Mutations in a minibinder against a Planococcaceae branched-chain amino acid aminotransferase

The target was a branched-chain amino acid aminotransferase from Planococcaceae.

Target sequence: MLKKQMEQYITDNARANKIELFDFEKDYVEKHQLLPKGVTVAEKTFYSNVLERCDKETEELVATEARGFLTETVSYLKKHHNQFVYAESNIFEVIRIDAVALEFDEVFETYTALFGLKLQKKFGADIKTYLDNHLQGDGVKYSVMFSGEDGLWDVNFALDYMEGFNEAQSFEDIYMTIYRFVFNMLETIEIAQ

Starting binder sequence: MSLRQQKYERWHLVRVAMYLQAFEEAIDFISDLSSSGPSNLEEQKDIYKKMYKEFLKNSGEKDREKVKEQIKEVKELLKELKEKVKELKK

A model of the two together, with the target as the first chain:
């Protein structure tokens, strides 16, 4: 689940006796004794291999964005509700997702994350339980559907219902909030096995 | 289609599933406020059921324009129901 992904990440990315980890990943690695002898932890920062702004209607590329766009506030999506922001990152492999789309949903008037979660079908109840317990507020806050053809869960959830969400946060902060949220979900499911 | 477009097309399904859930909750709220409901409540339920069946039938539809038009129709109906719910909560 999460342990295998972290082991693979460490194997693939440890260089010169250093491995980059987020603070919560460091805590996990220490708890599970995954750090090889002589390897020290360096600060990990979010990055994306692909960062694109796209039109919702046509799904065509409006622009490929450089890292500097990550400093833009998420409220950009509300001001440009005809667009979505699409990101791919190698760091997403740890949390079992391949991409994230961010958009403002005019019907719910919320900011929404869309992604595929690479978990087996049998984890559906666990995913729903975690979302029910960790998205605050009333109403319809998320939807999940298993894709039999792709062998993953498609997830749609309103960021507004995450604890601490603020539309003035940067895209970088929001991607980190989503990353941590999914990391904590996977850890919770892993413990319950 | 690009990998992004393929993923985004698949995500339409989970987005509409969320809209249809919100639609059903709005109908249930209206129904619970009145034993007989608004004069057109049964018509609203029939419209919802028909739209839901139509969307599920077309969820594998390769004609992207047809799927997008169905999404717009669901969104518009849901917006109307949300306004009705807001009025009834006053």
């Amino acid at each position: 689940m999460l342990k295998k992904q972290m082991e693979q990440y460490i194997t693939d990315n440890a260089r010169a006796n250093k491995i980059e980890l987020f603070d919560f990943e460091k805590d996990y690695v220490e708890k599970h004794q995954l750090l090889p002898k002589g390897v020290t932890v360096a600060e990990k920062t979010f990055y994306s291999n692909v960062l694109e702004r796209c039109d919702k209607e046509t799904e065509e590329l409006v622009a490929t964005e450089a890292r500097g766009f990550l400093t833009e506030t998420v409220s950009y999506l509300k001001k440009h509700h005809n667009q979505f922001v699409y990101a791919e990152s190698n760091i997403f492999e740890v949390i079992r997702i391949d991409a994230v789309a961010l958009e403002f949903d005019e019907v719910f008037e919320t900011y929404t994350a869309l992604f595929g979660l690479k978990l087996q079908k049998k984890f559906g109840a666990d995913i729903k339980t975690y979302l029910d317990n960790h998205l605050q507020g009333d109403g319809v806050k998320y939807s999940v559907m298993f894709s039999g053809e792709d062998g993953l869960w498609d997830v749609n959830f309103a960021l507004d219902y995450m604890e601490g969400f603020n539309e003035a946060q940067s895209f970088e902060d929001i991607y980190m909030t989503i990353y941590r949220f999914v990391f904590n979900m996977l850890e919770t499911i892993e413990i319950a096995q | 289609m690009s990998l992004r477009q393929q993923k985004y097309e698949r995500w339409h399904l989970v987005r509409v599933a969320m809209y249809l859930q919100a639609f059903e909750e709005a109908i249930d709220f209206i129904s619970d406020l009145s034993s007989s409901g608004p004069s057109n409540l049964e018509e609203q339920k029939d419209i919802y059921k028909k739209m839901y069946k139509e969307f599920l039938k077309n969820s594998g539809e390769k004609d992207r324009e047809k799927v997008k038009e169905q999404i717009k129709e669901v969104k518009e109906l849901l917006k109307e129901l949300k306004e009705k719910v807001k009025e009834l909560k006053k």

All structures and binding effects reported here were predicted by computation, and none was measured.

Taken as a pair, E25Q/K82V appeared to favor binding in the prediction. In binder helix 1, Q25 kept the contact of E25 with target V140 and added G139, while in helix 3, V82 gave up a hydrogen bond to the backbone of target V107. Removing a negative charge may have suited this acidic target, although the two effects were not separated. This candidate became the template, the best design so far, on which further mutations were made and judged.

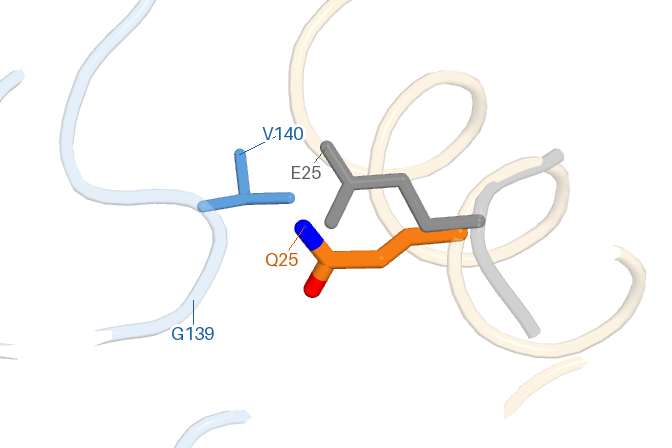
E25Q is shown beside target G139 and V140, with the old side chain gray, the new one orange and target residues blue. Here and below, any dashes link polar atoms that lie close in one sampled model; some don't hold up in repeat predictions, and the text doesn't count them.

The R10Y/L13F/K68L variant's predicted affinity decreased sharply. Binder R10 had formed salt bridges with target D98 and D154, which uncharged Y10 could not replace, despite a hydrogen bond to target E149. F13 lay against target M145 as L13 had, and position 68 made little contact in either form. The lost charge pairing was a plausible cause, and the template was retained.

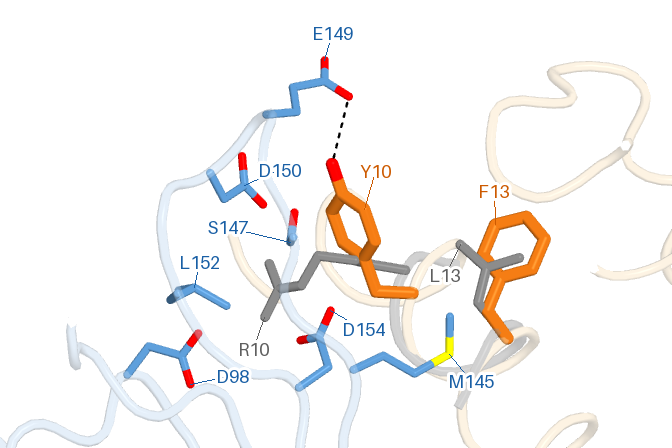
R10Y and L13F are shown with target D98, M145, E149 and D154.

When M18W/F55V was modeled, binding appeared unaffected. W18 filled much the same site as M18, around target F108, V140 and Y142, and also reached D105, T112 and N156. Binder position 55, in helix 2, had no stable target contact before or after. The broader contact brought no net gain, and neither mutation was kept.

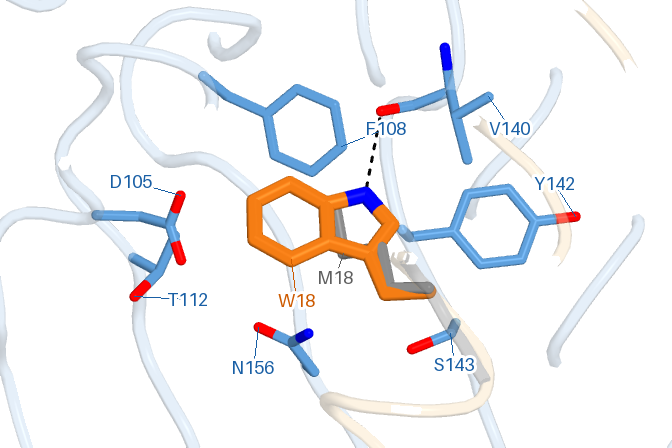
M18W is shown with target F108, T112, V140, Y142 and N156.

Together, R4N/R10K appeared to disfavor modeled binding strongly. Binder R4 had paired with target E52, rested against C54, F84 and Y86, and hydrogen-bonded to the E59 backbone; the short N4 only grazed this site. K10 paired with target D150 in place of D98 and D154. Both mutations were discarded, and either could have caused the loss.

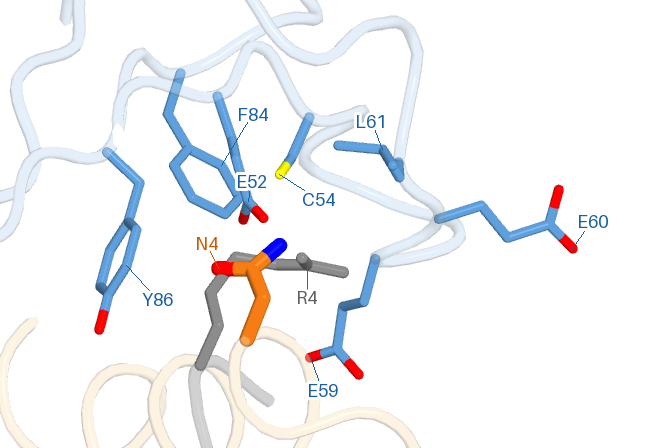
R4N is shown with target E52, C54, E59, F84 and Y86.

The K7R/M18Y variant's predicted affinity increased. R7 preserved the bonds of K7 to target Y86 and E88 and added a salt bridge with D98, consistent with the ability of a guanidinium group to engage several partners. Y18 stayed against target F108 and Y142, reached N156 and hydrogen-bonded to the V140 backbone. The pair was carried into the template without either mutation being isolated.

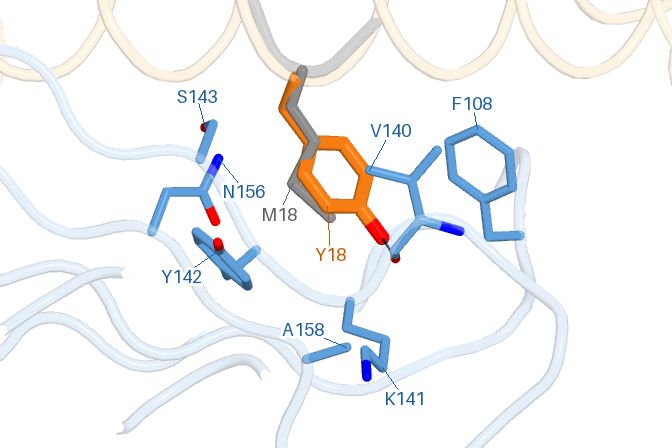
M18Y is shown with target F108, V140, Y142 and N156.

Modeling of R4M/Y8F indicated impaired binding, so the template stood. M4 still covered target C54, F84 and Y86 but lost the E52 salt bridge and the bond to the E59 backbone. F8 remained against target E59 and F84 but lacked the hydroxyl that had bonded to E103. Nonpolar packing alone therefore seemed insufficient at one or both positions.

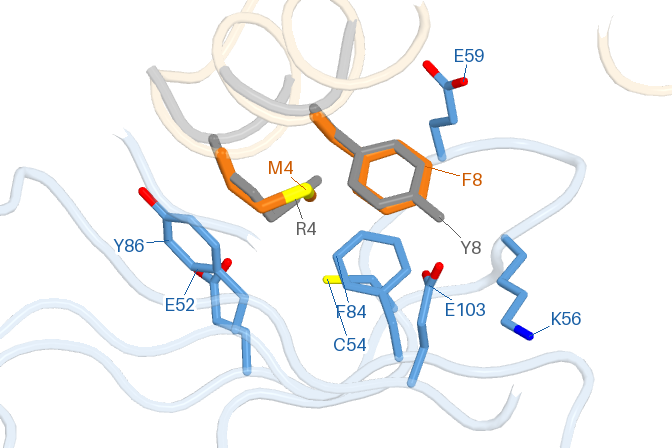
R4M and Y8F are shown with target E52, E59, F84, Y86 and E103.

In combination, R15Q/L78F appeared to disfavor predicted binding markedly and was not adopted. Q15 reduced the salt bridge with target E103 to a hydrogen bond, while the bulkier F78 in helix 3 contacted target V107 as well as F108. Binder V14 also lost its backbone hydrogen bond to target S143. The missing charge or a displacement by the larger ring might have been responsible.

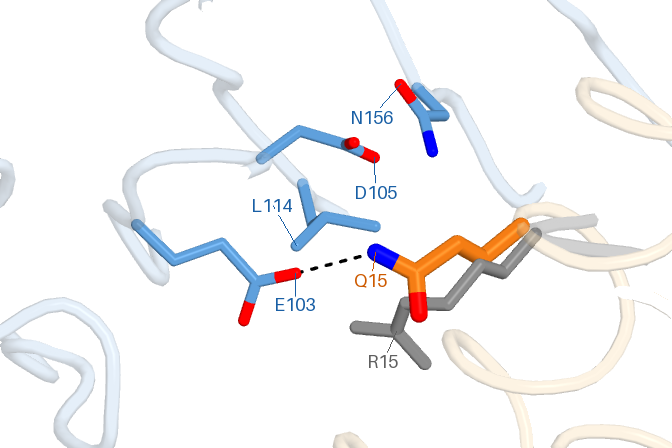
R15Q is shown with target E103, D105, L114 and N156.

The R7I/W11H variant's computed affinity decreased, and it was set aside. I7 could form neither the salt bridges with target E88 and D98 nor the hydrogen bond to Y86. The smaller H11 still touched target L114, F115 and D154, but lost the contacts of W11 with Y86, A99 and A101 and its hydrogen bond to D154. The indole probably suited this site by spanning a nonpolar patch while bonding to an acid.

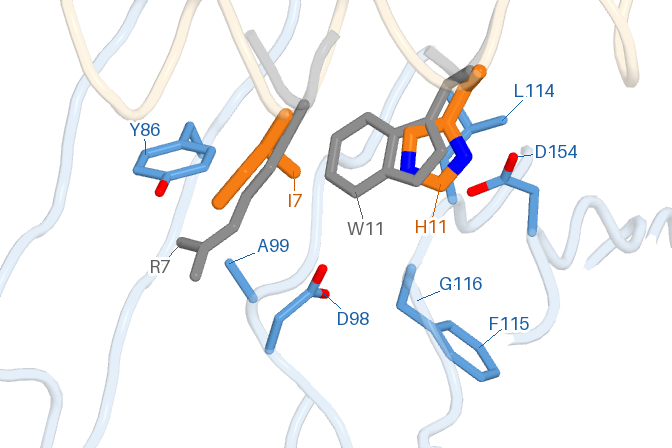
W11H and R7I are shown with target Y86, D98, L114, F115 and D154.

As modeled, R10K/L78M appeared to impair binding and was not kept. M78 contacted target F108 just as L78 had. K10 paired with target E149 and D150 instead of D98 and D154, suggesting that a positive charge alone did not reproduce the role of arginine. Binder R7 also shifted from target Y86 and E88 toward D150.

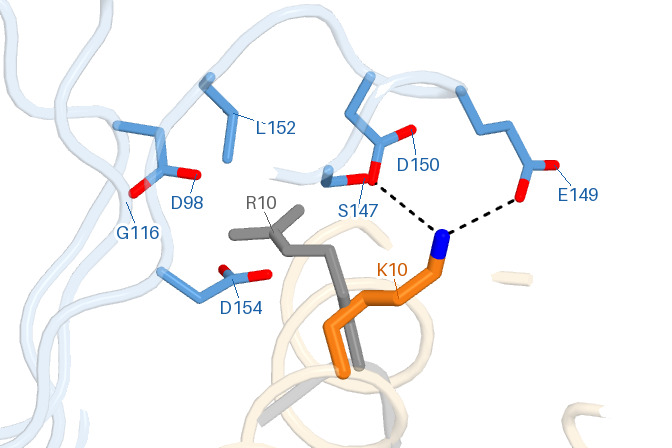
R10K is shown with target D98, E149, D150 and D154.

Taken together, R15K/A17L/Q25N appeared binding-neutral in the prediction, leaving the template unchanged. K15 maintained the salt bridge with target E103, L17 added target S143 to the M145 contact of A17, and N25 kept target V140 but lost G139. Lysine thus seemed adequate at position 15. The shift of binder R7 recurred here without a net penalty, making it a weak explanation for losses elsewhere.

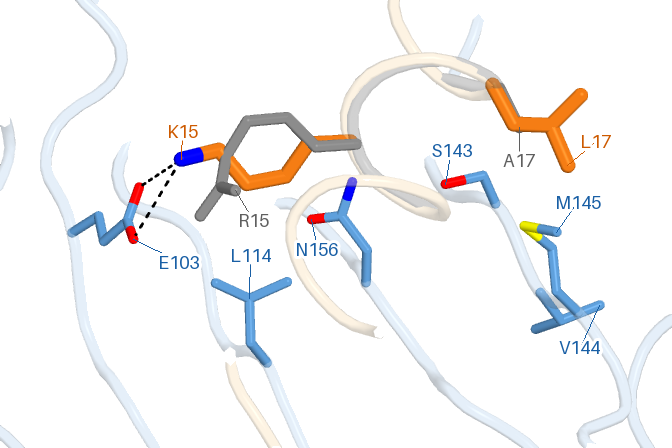
R15K and A17L are shown with target E103, L114, S143 and M145.

The R10K/A17I variant's predicted affinity fell steeply, and the candidate was dropped. K10 again left target D98 and D154, this time pairing only with E149. I17 touched target S143 and M145, as the tolerated L17 had. The contacts did not explain the size of the drop, although β-branched isoleucine is less favorable in a helix than alanine or leucine.

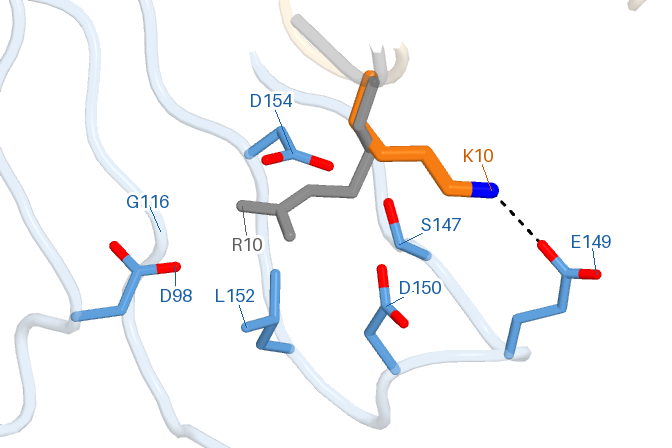
R10K is shown with target D98, E149, D150 and D154.

With R10S/Q25N, modeled binding appeared impaired, and the template remained. S10 hydrogen-bonded to target D154 but lost both salt bridges and the contact with L152, while N25 scarcely reached target V140. Because Q25N had also been present in a neutral candidate, the loss of R10 was the likelier cause.

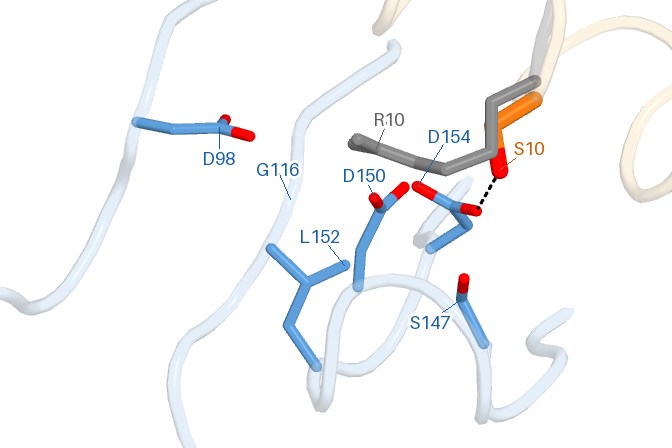
R10S is shown with target D98, L152 and D154.

Jointly, R7H/Q25A appeared neutral for predicted binding and was not carried forward. H7 kept the hydrogen bond to target Y86 without the salt bridges to E88 and D98, and A25 made only marginal contact with target V140. Binder Q21 gained a hydrogen bond to the backbone of target Y142. Unless this compensated, neither the charge at position 7 nor the amide at position 25 seemed essential.

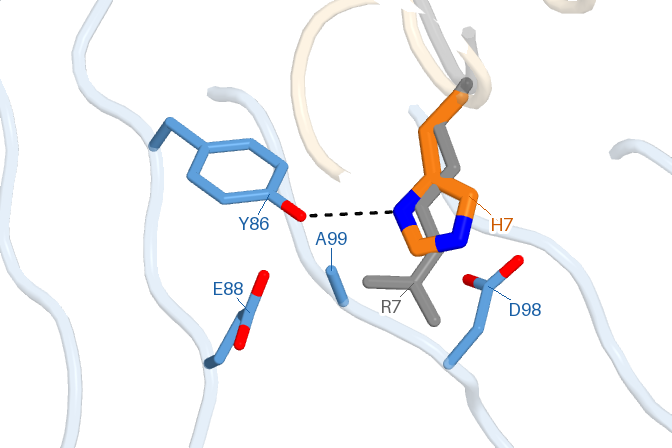
R7H is shown with target Y86, E88, D98 and A99.

The R10F/L13P variant's computed affinity decreased greatly, and it was rejected. F10 lay by target E57 and E59, away from the D98 and D154 partners of R10, indicating an altered pose. P13 still touched target M145, but proline lacks the backbone NH needed within a helix. Distortion of helix 1 may have compounded the loss of charge.

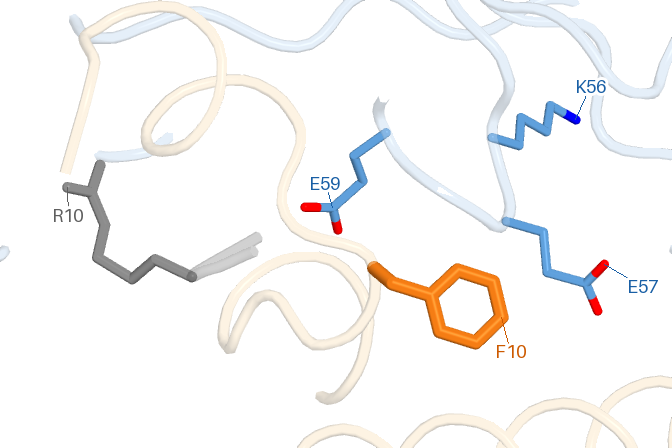
R10F is shown with target K56, E57 and E59, with the old binder laid onto the new pose.

When A22G/F29W/K90Q was modeled, it appeared to enhance binding. G22 loosened the contact of A22 with target F108, W29 reached target D138 where F29 had no stable partner, and Q90, like K90, stayed off the interface. Binder Y18 left target V140 and gained T112, K141 and F157. Removing the methyl group at position 22 may have let the tyrosine settle differently, but this was not tested alone. All three mutations entered the template.

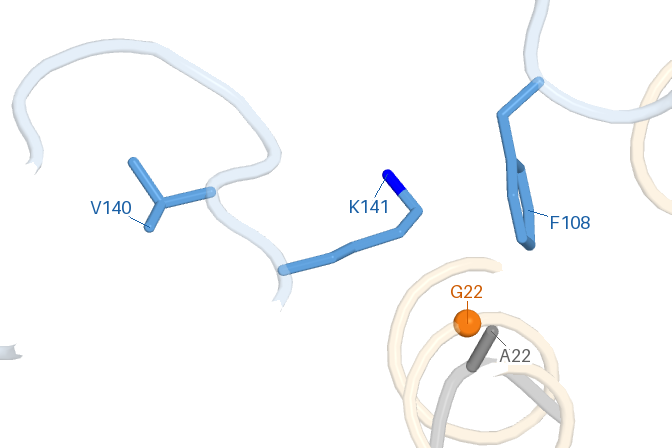
A22G is shown with target F108, V140 and K141.

Taken as a pair, Y8M/K75Q appeared to disfavor predicted binding and was not retained. M8 stayed against target E59 and F84 but, like F8 earlier, lost the hydrogen bond to E103. In helix 3, Q75 kept the contact with target V107 but lost the salt bridge with E106. Each mutation removed a polar bond to a target glutamate, and either could have accounted for the decline.

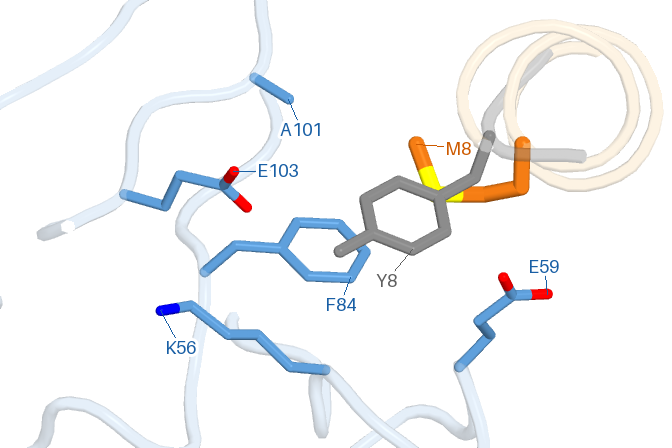
Y8M is shown with target E59, F84 and E103.

The best design overall carried K7R/M18Y/A22G/E25Q/F29W/K82V/K90Q. It was predicted to bind far better than the starting design, and its interface was modeled with confidence.

Final binder sequence: MSLRQQRYERWHLVRVAYYLQGFEQAIDWISDLSSSGPSNLEEQKDIYKKMYKEFLKNSGEKDREKVKEQIKEVKELLKELVEKVKELKQ

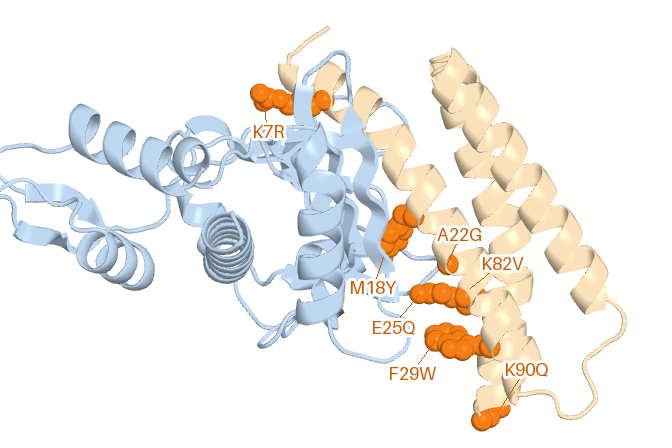
The final complex is shown with the target pale blue, the binder pale orange and side chains that differ from the start as orange spheres.

Overall, the predictions favored a helix 1 that matched the target's acidic groups while covering the nonpolar residues between them, although mutations always came in groups and individual roles remained inferences. The most consistent preference was for binder R10, paired with target D98 and D154, since every candidate that replaced it fared worse, even with lysine. Also favored were binder R4 at target E52, Y8 with its hydroxyl at E103, and W11 across Y86, L114, F115 and D154. Binder position 15 accepted arginine or lysine opposite target E103, and position 7 accepted arginine or histidine bonded to target Y86.

Farther along the helix, the predictions favored binder Y18 near target F108 and Y142, together with a small residue at 22, an uncharged one at 25 and W29 near target D138. In helix 3, they supported keeping K75 opposite target E106. They argued against trading polar partners of the target's acids for purely nonpolar side chains, shortening the residues at binder positions 4, 10 or 11, and placing proline within helix 1.